The surface that this binder covered on a Lactobacillaceae dUTPase centred on an exposed loop, where hydrophobic and acidic side chains lay close together. It extended onto the helices at either end of that loop and a neighbouring patch from later in the chain.

Target sequence: MLDITKMLHQIIDLELKIDDEKELMIGPETRKQTIFVDLDISLSNMAEAAGWYKVVNPREADKEDLLKSYVQSVALLLLYSAKMQWTHLVVLDDQAWQRITNAKSSTKLADLNKSYLAIKHFLSDAYFNHQQESFRHAWHLLLKMGISDWQLTPDQISSAYQAMINQY

Starting binder, a miniprotein of 81 residues: GEEEDIEALLGMSADDADRVLRKATGDNPELAHDYAPIVRFLKAGSRDKAREFAKIYLAEAEPEIVKNVLSQIRLFKRLRQ

Folding the sequences together gives this model.
């Protein structure tokens, strides 16, 4: 099982370190918006790396690039949860973990399209309509896609996440 | 007004400013990250940067938080008189 609390603390501490080093002057509302935009772009980069949607010029996913972009998306989603004071929505107990890991896996174009579009929809709903449950759904779908659909193991995710944190 | 309260905050030691802001935000560590640059700039002796950020923070923070921050600054001033 992923240690979400540790991962959450790591990205929060990293943001503080960067803010201090660069003396950033970003207010709390602008910060939330900037993280959301960054997350939205990161999810698009993740889809590009996974490549399931490329029916005109099909390519196999580069699993290393997918893992890197996936953990970037995870980190930004976790950071956003902290800015919204929604960290209780991202911390997993055993029951939630079992639901995600037992979810039906798919590599079908239509299913991956629906999951990806649902993540974008739920994040937008969370932002514009302050919907905590939409945010929880987006998080669970992101975990399901990584762990179930793409078969990224907790050890792979944790190691890549740590490597990302250590780059700064 | 608010400008006077900002100057009072900036005139505190970094530790006193941190305590005032922490009380104003209910000792919630997630909210502490939003005002942390004020404290860091004060520690660095960068009062002009602390002032600039304090104005940005108060313009964007939730209204209840802004009210609490100003109230805690005023309380600090009274206890020091």
């Amino acid at each position: 099982m992923l240690d979400i609390t540790k991962m959450l603390h790591q990205i929060i501490d990293l943001e503080l370190k960067i803010d201090d080093e660069k003396e950033l002057m970003i207010g709390p509302e602008t910060r939330k918006q900037t993280i959301f935009v960054d997350l939205d772009i990161s999810l698009s980069n993740m889809a590009e790396a996974a490549g399931w949607y490329k029916v005109v010029n099909p390519r196999e996913a580069d699993k290393e690039d997918l893992l890197k972009s996936y953990v970037q998306s995870v980190a930004l989603l976790l950071l956003y949860s902290a800015k919204m004071q929604w960290t209780h929505l991202v911390v997993l107990d055993d029951q939630a973990w079992q639901r995600i890991t037992n979810a039906k896996s798919s590599t079908k174009l239509a299913d991956l399209n629906k999951s990806y579009l649902a993540i974008k929809h739920f994040l937008s709903d969370a932002y514009f309509n302050h919907q905590q449950e939409s945010f929880r759904h987006a998080w669970h779908l992101l975990l399901k896609m990584g762990i179930s659909d793409w078969q990224l193991t907790p050890d792979q995710i944790s190691s890549a996440y740590q490597a990302m944190i250590n780059q700064y | 007004g608010e400008e006077e309260d900002i100057e009072a905050l900036l005139g505190m030691s970094a530790d006193d400013a941190d305590r005032v802001l922490r009380k104003a935000t209910g000792d919630n560590p997630e909210l502490a990250h939003d005002y942390a640059p004020i404290v860091r700039f004060l520690k660095a002796g960068s009062r002009d940067k602390a002032r600039e950020f304090a104005k940005i923070y108060l313009a964007e923070a939730e209204p209840e938080i802004v009210k609490n921050v100003l109230s805690q600054i005023r309380l600090f001033k009274r206890l020091r008189q």

All structures and effects on binding described here came from computation, and none was measured. The binder faced the target mainly with its third and fourth helices. Each round altered the parent sequence, meaning the best design so far, and was compared with it.

Round 1 made the swap L31F in helix 3, where leucine rested against target Q85. Predicted binding was about the same, so the parent stayed. Phenylalanine kept that contact, and binder E62 gained a salt bridge to target K32. The site apparently accepted a ring without rewarding it.

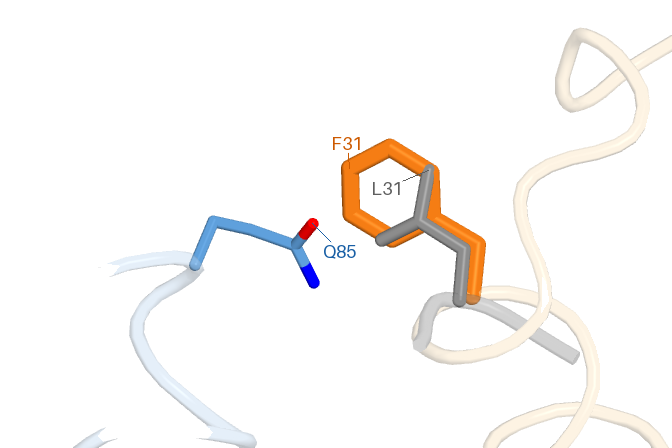
L31F beside target Q85, with the old side chain in gray, the new one in orange and target residues in blue. Dashes in these pictures mark polar contacts in a single prediction; some don't hold up in repeat predictions, and the text doesn't count them.

Round 2 combined H33M in helix 3 with E52I in helix 4. The histidine had touched target I12 and L16, and the glutamate target M25. This variant was predicted to bind about as well as the parent and was not kept. M33 traded target L16 for K83, I52 still met M25, and binder E30 settled against target T87. The pair seemed mostly to exchange comparable contacts.

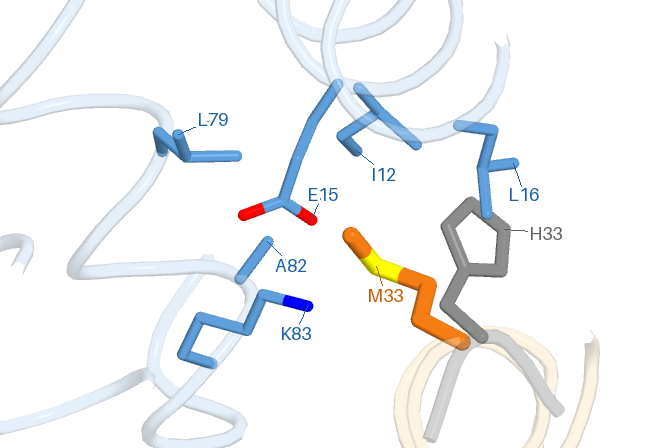
H33M among target I12, L16, A82 and K83.

Round 3 tested F41K, replacing a helix 3 ring that lay against target E23 and M25. The result was a poorer predicted binder. Lysine only grazed E23 and left M25, while binder K49 lost its packing against E23. A nearby acid might seem to invite a positive charge, but covering the methionine probably mattered more here.

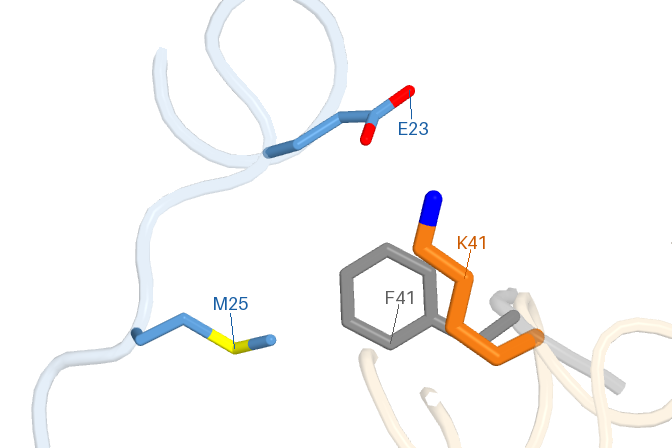
F41K with target E23 and M25.

In round 4, F53L changed a helix 4 residue touching target M25 and I26, and A61I enlarged a loop residue that brushed target P28. The pair was predicted to bind worse. I61 reached P28, but L53 held only M25, and packing was lost between binder K49 and target M25 and between binder E60 and target P28. The new contact may not have repaid these losses.

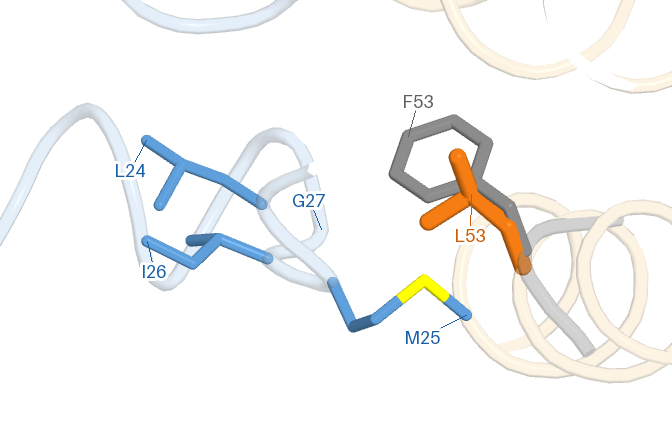
F53L beside target L24, M25, I26 and G27.

Round 5 joined E30I with E60R. Binder E30 had hydrogen-bonded to target T87. Binder E60, in helix 4, had lain along target G27, P28 and E29, hydrogen-bonding to the backbone of E29 and T30 and to the T30 side chain. The variant was predicted to bind far worse, and could not be placed reliably on the target. Backbone NH groups at the start of a helix suit a carboxylate, so arginine was a plausible cause, although the swaps were not separated.

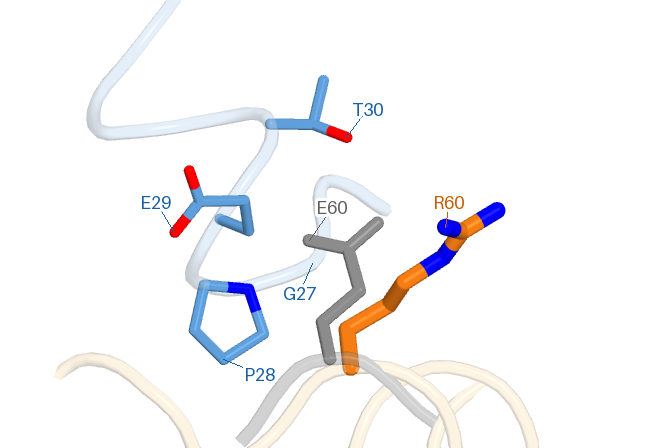
E60R with target G27, P28, E29 and T30.

Round 6 introduced A36L, at a helix 3 position just grazing target L16, and S46K, at a loop position with no lasting target contact. This was a better predicted binder and became the parent sequence. L36 still only grazed L16, whereas K46 formed a salt bridge with target E23. Binder R40 gained a hydrogen bond to the target L16 backbone, and binder H33 left target I12. The new charge pair was an appealing explanation, but neither swap was tested alone.

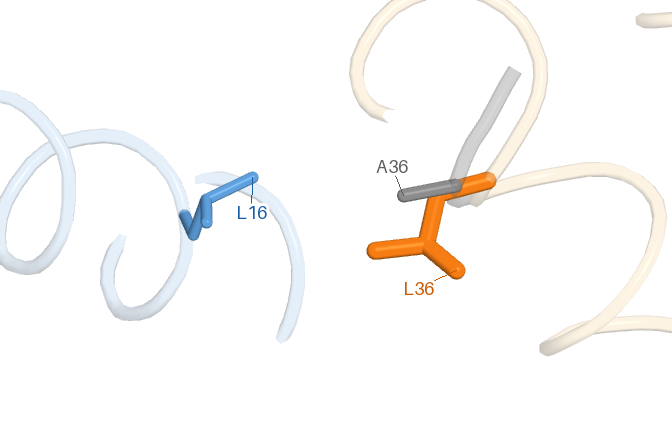
A36L next to target L16.

Round 7 paired two loop swaps, K46N and E62D, replacing that partner of target E23 and a glutamate in faint contact with target K32. The variant was predicted to bind worse and was dropped. Neither shorter side chain held a target contact. This fitted a useful role for K46, though the change at 62 could have contributed.

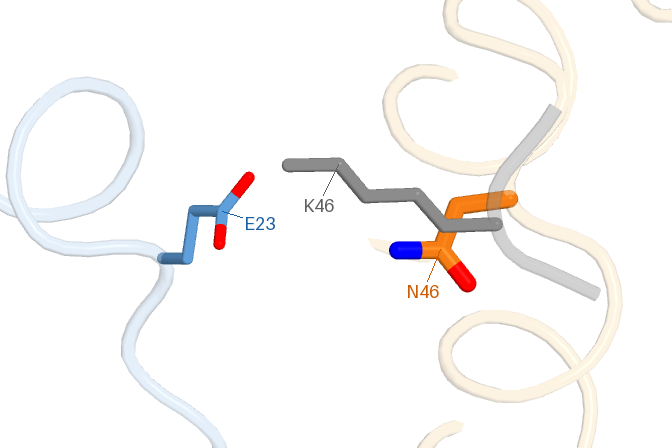
K46N near target E23.

Round 8 made E60V alone, replacing the glutamate that lay along target G27 to T30 and hydrogen-bonded to E29 and T30. It gave a far poorer predicted binder, with no dependable bound arrangement. This time the loss belonged to one position. Valine cannot accept hydrogen bonds with its side chain, which suggested that the glutamate's polar network anchored the complex.

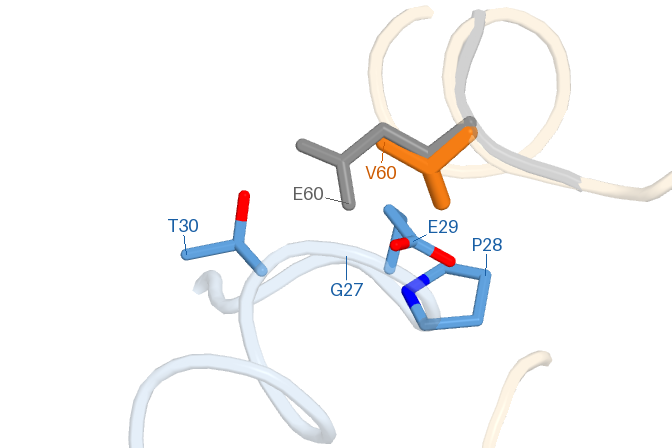
E60V laid onto the earlier design's pose, with target G27, P28, E29 and T30.

Round 9 brought E30W and P37F into helix 3. In this parent, E30 only skimmed target A82, Q85 and T87, and P37 had no regular partner. The pair was predicted to bind far worse. Yet W30 reached target H9, I12, A82 and T87, and F37 met target D19 and D20, while binder R40 lost its bond to the target L16 backbone. The rings may have crowded the interface or shielded the acids from water. Added contact evidently did not guarantee a better fit.

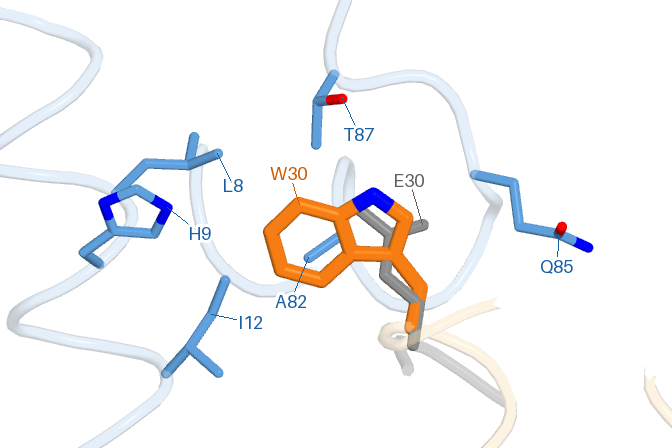
E30W among target H9, I12, A82, Q85 and T87.

The swap in round 10 was K49I, at a helix 4 lysine that formed a salt bridge with target E23 and leaned on target M25. A far poorer predicted binder resulted, and its position on the target was uncertain. Lysine offers both a long hydrocarbon stem and a charged tip. The short, branched isoleucine probably could not serve this mixed site.

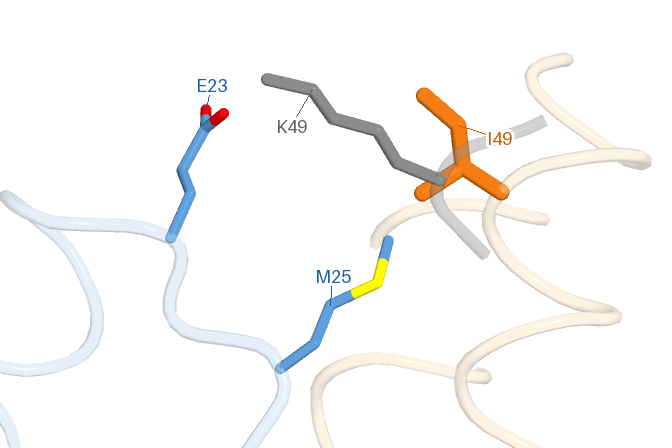
K49I with target E23 and M25.

Round 11 combined H33N, at a residue touching target L16, with F41M, at the ring spanning target E23 and M25. Together they were predicted to bind worse. N33 kept L16 and M41 kept M25, but the E23 contact disappeared, as did the bond from binder R40 to the target L16 backbone. As in round 3, the ring's breadth may have been missed, though H33N could share the responsibility.

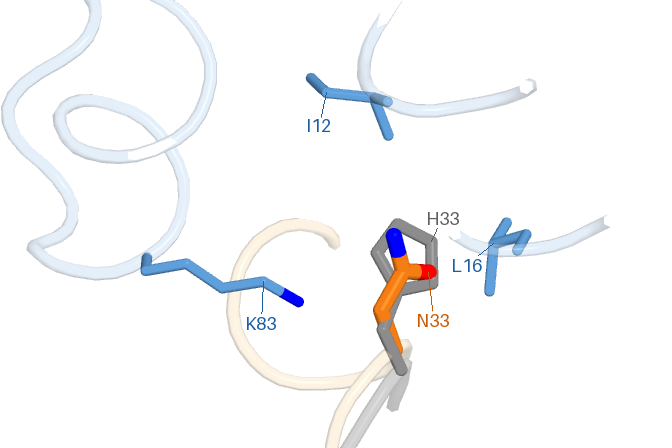
H33N with target I12, L16 and K83.

Round 12 tried P37K and R40L in helix 3. The proline had no consistent contact, while the arginine bonded to the target L16 backbone and both lay against and formed a salt bridge with target D20. This variant was a poorer predicted binder. K37 touched target L24 and hydrogen-bonded to the backbone of D19 and L24, but L40 hardly reached D20. Binder K49 also slipped off target M25, and binder F53 off target I26. The new bonds apparently did not offset what was lost.

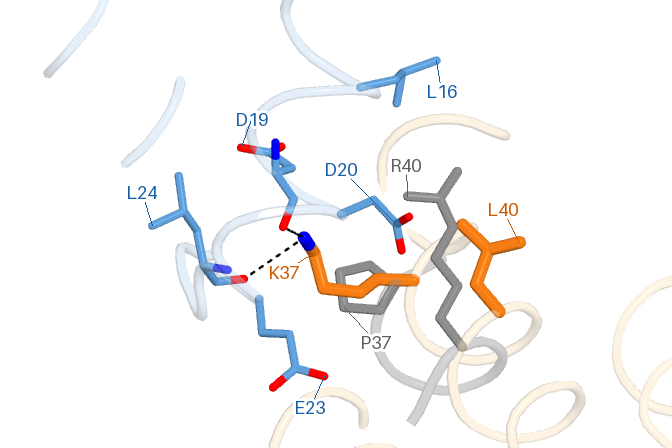
P37K and R40L with target L16, D19, D20, E23 and L24.

Round 13 made F53Q and E60A, replacing the ring over target M25 and I26 and the glutamate bonded to target E29 and T30. The design was predicted to bind far worse, and no trustworthy complex emerged. Alanine could not supply the glutamate's bonds, which might have been enough by itself, so the cost of glutamine remained unknown.

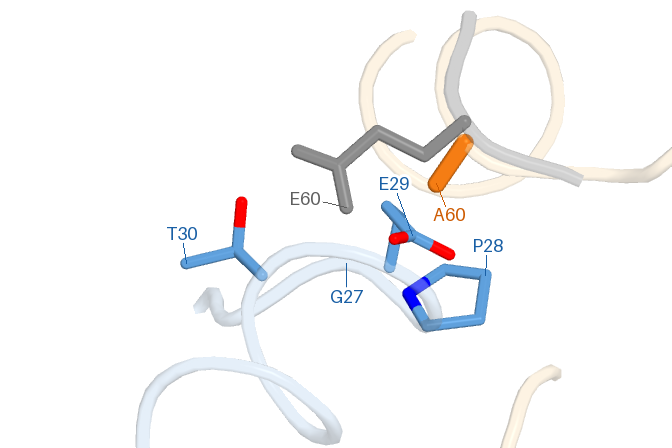
E60A laid onto the earlier design's pose, with target G27, P28, E29 and T30.

Round 14 placed large aromatics at the same sites through F53W and E60Y, again changing the partners of target M25 and I26 and of target G27 to T30. This too was a far poorer predicted binder without a reliable placement. Tyrosine can hydrogen-bond, but probably could not mimic a compact, charged carboxylate. The tryptophan's own effect was unresolved.

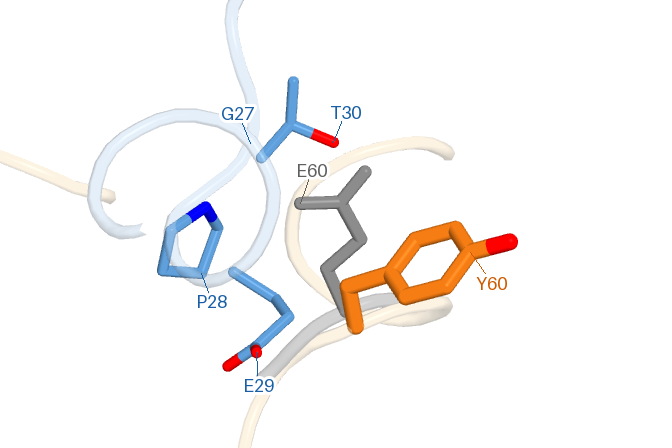
E60Y laid onto the earlier design's pose, with target G27, P28, E29 and T30.

In round 15, L31S changed the leucine against target Q85, and I56L changed a helix 4 residue against target M25. The variant was predicted to bind worse. S31 hydrogen-bonded to Q85 and L56 still touched M25, but binder F53 lost target I26. Either less bulk at 31 or altered branching at 56 could have loosened the fit.

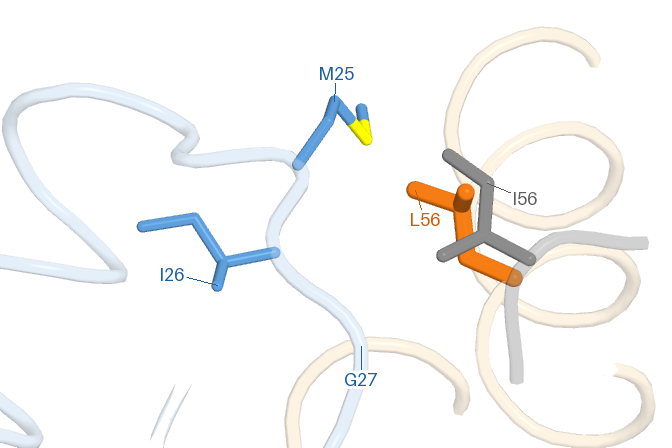
I56L beside target M25, I26 and G27.

Round 16 tested E30L, replacing the glutamate that skimmed target A82, Q85 and T87. It was predicted to bind better and became the parent sequence. Leucine settled against Q85, probably offering useful nonpolar surface where the acid had contributed little. Isoleucine and tryptophan had appeared here only alongside other swaps, so those rounds had not shown that the site rejected hydrophobic residues.

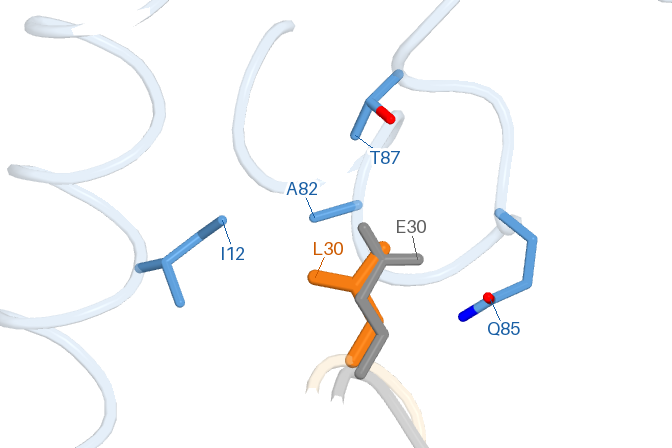
E30L with target I12, A82, Q85 and T87.

Round 17 combined G1S at the binder's N terminus with P29E at the start of helix 3, where neither original residue had a stable target contact. The pair made a better predicted binder and was kept. Neither new residue engaged the target, although binder L30 gained contact with target A82 and binder R40 lost its salt bridge to target D20. These contacts did not clearly explain the gain, and a small shift of the helix was only a possibility.

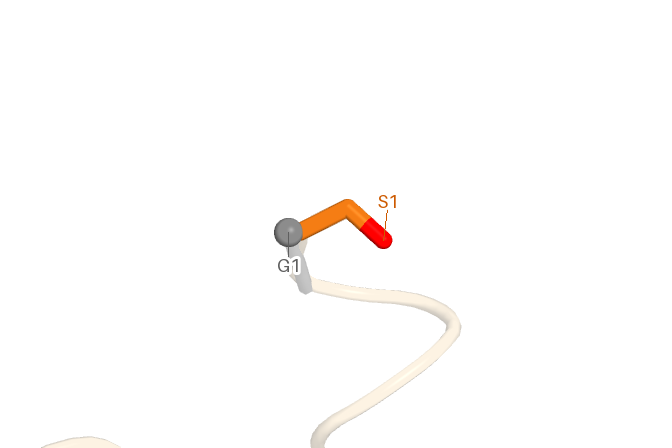
G1S, with no target residue close enough to be drawn.

That design was the best overall. It carried G1S, P29E, E30L, A36L and S46K, had a confidently modelled interface, and was predicted to bind far better than the starting binder.

Final sequence: SEEEDIEALLGMSADDADRVLRKATGDNELLAHDYLPIVRFLKAGKRDKAREFAKIYLAEAEPEIVKNVLSQIRLFKRLRQ

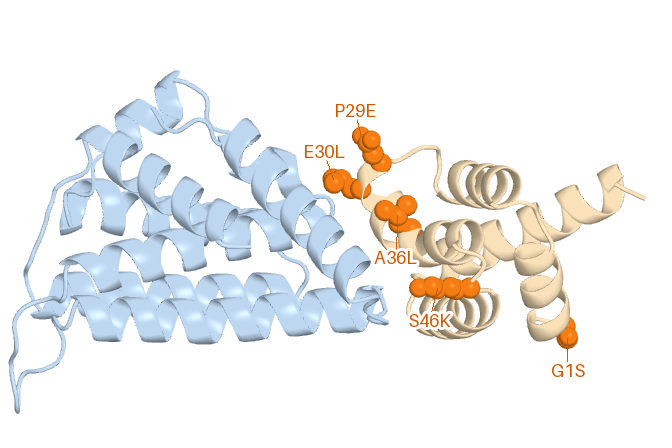
The whole final complex, with the target in pale blue, the binder in pale orange and side chains that differ from the start as orange spheres.

For this target, the predictions favored a glutamate at binder position 60, hydrogen-bonded to target E29 and T30, and a lysine at 49, spanning target E23 and M25. Around M25 they favored keeping the hydrophobic cover of binder F41, F53 and I56, with the clearest evidence for F41. They also leaned toward binder K46 beside target E23 and binder R40 beside target L16 and D20, though both were judged only in paired swaps. Near target A82 and Q85 they favored leucine at binder position 30, with leucine or phenylalanine at 31.

The changes to avoid were replacing binder E60, trading K49 for a branched hydrophobe, putting lysine in place of F41, and adding large rings at 30 and 37 together. Throughout, the predictions favored preserving these well-matched contacts over simply adding more.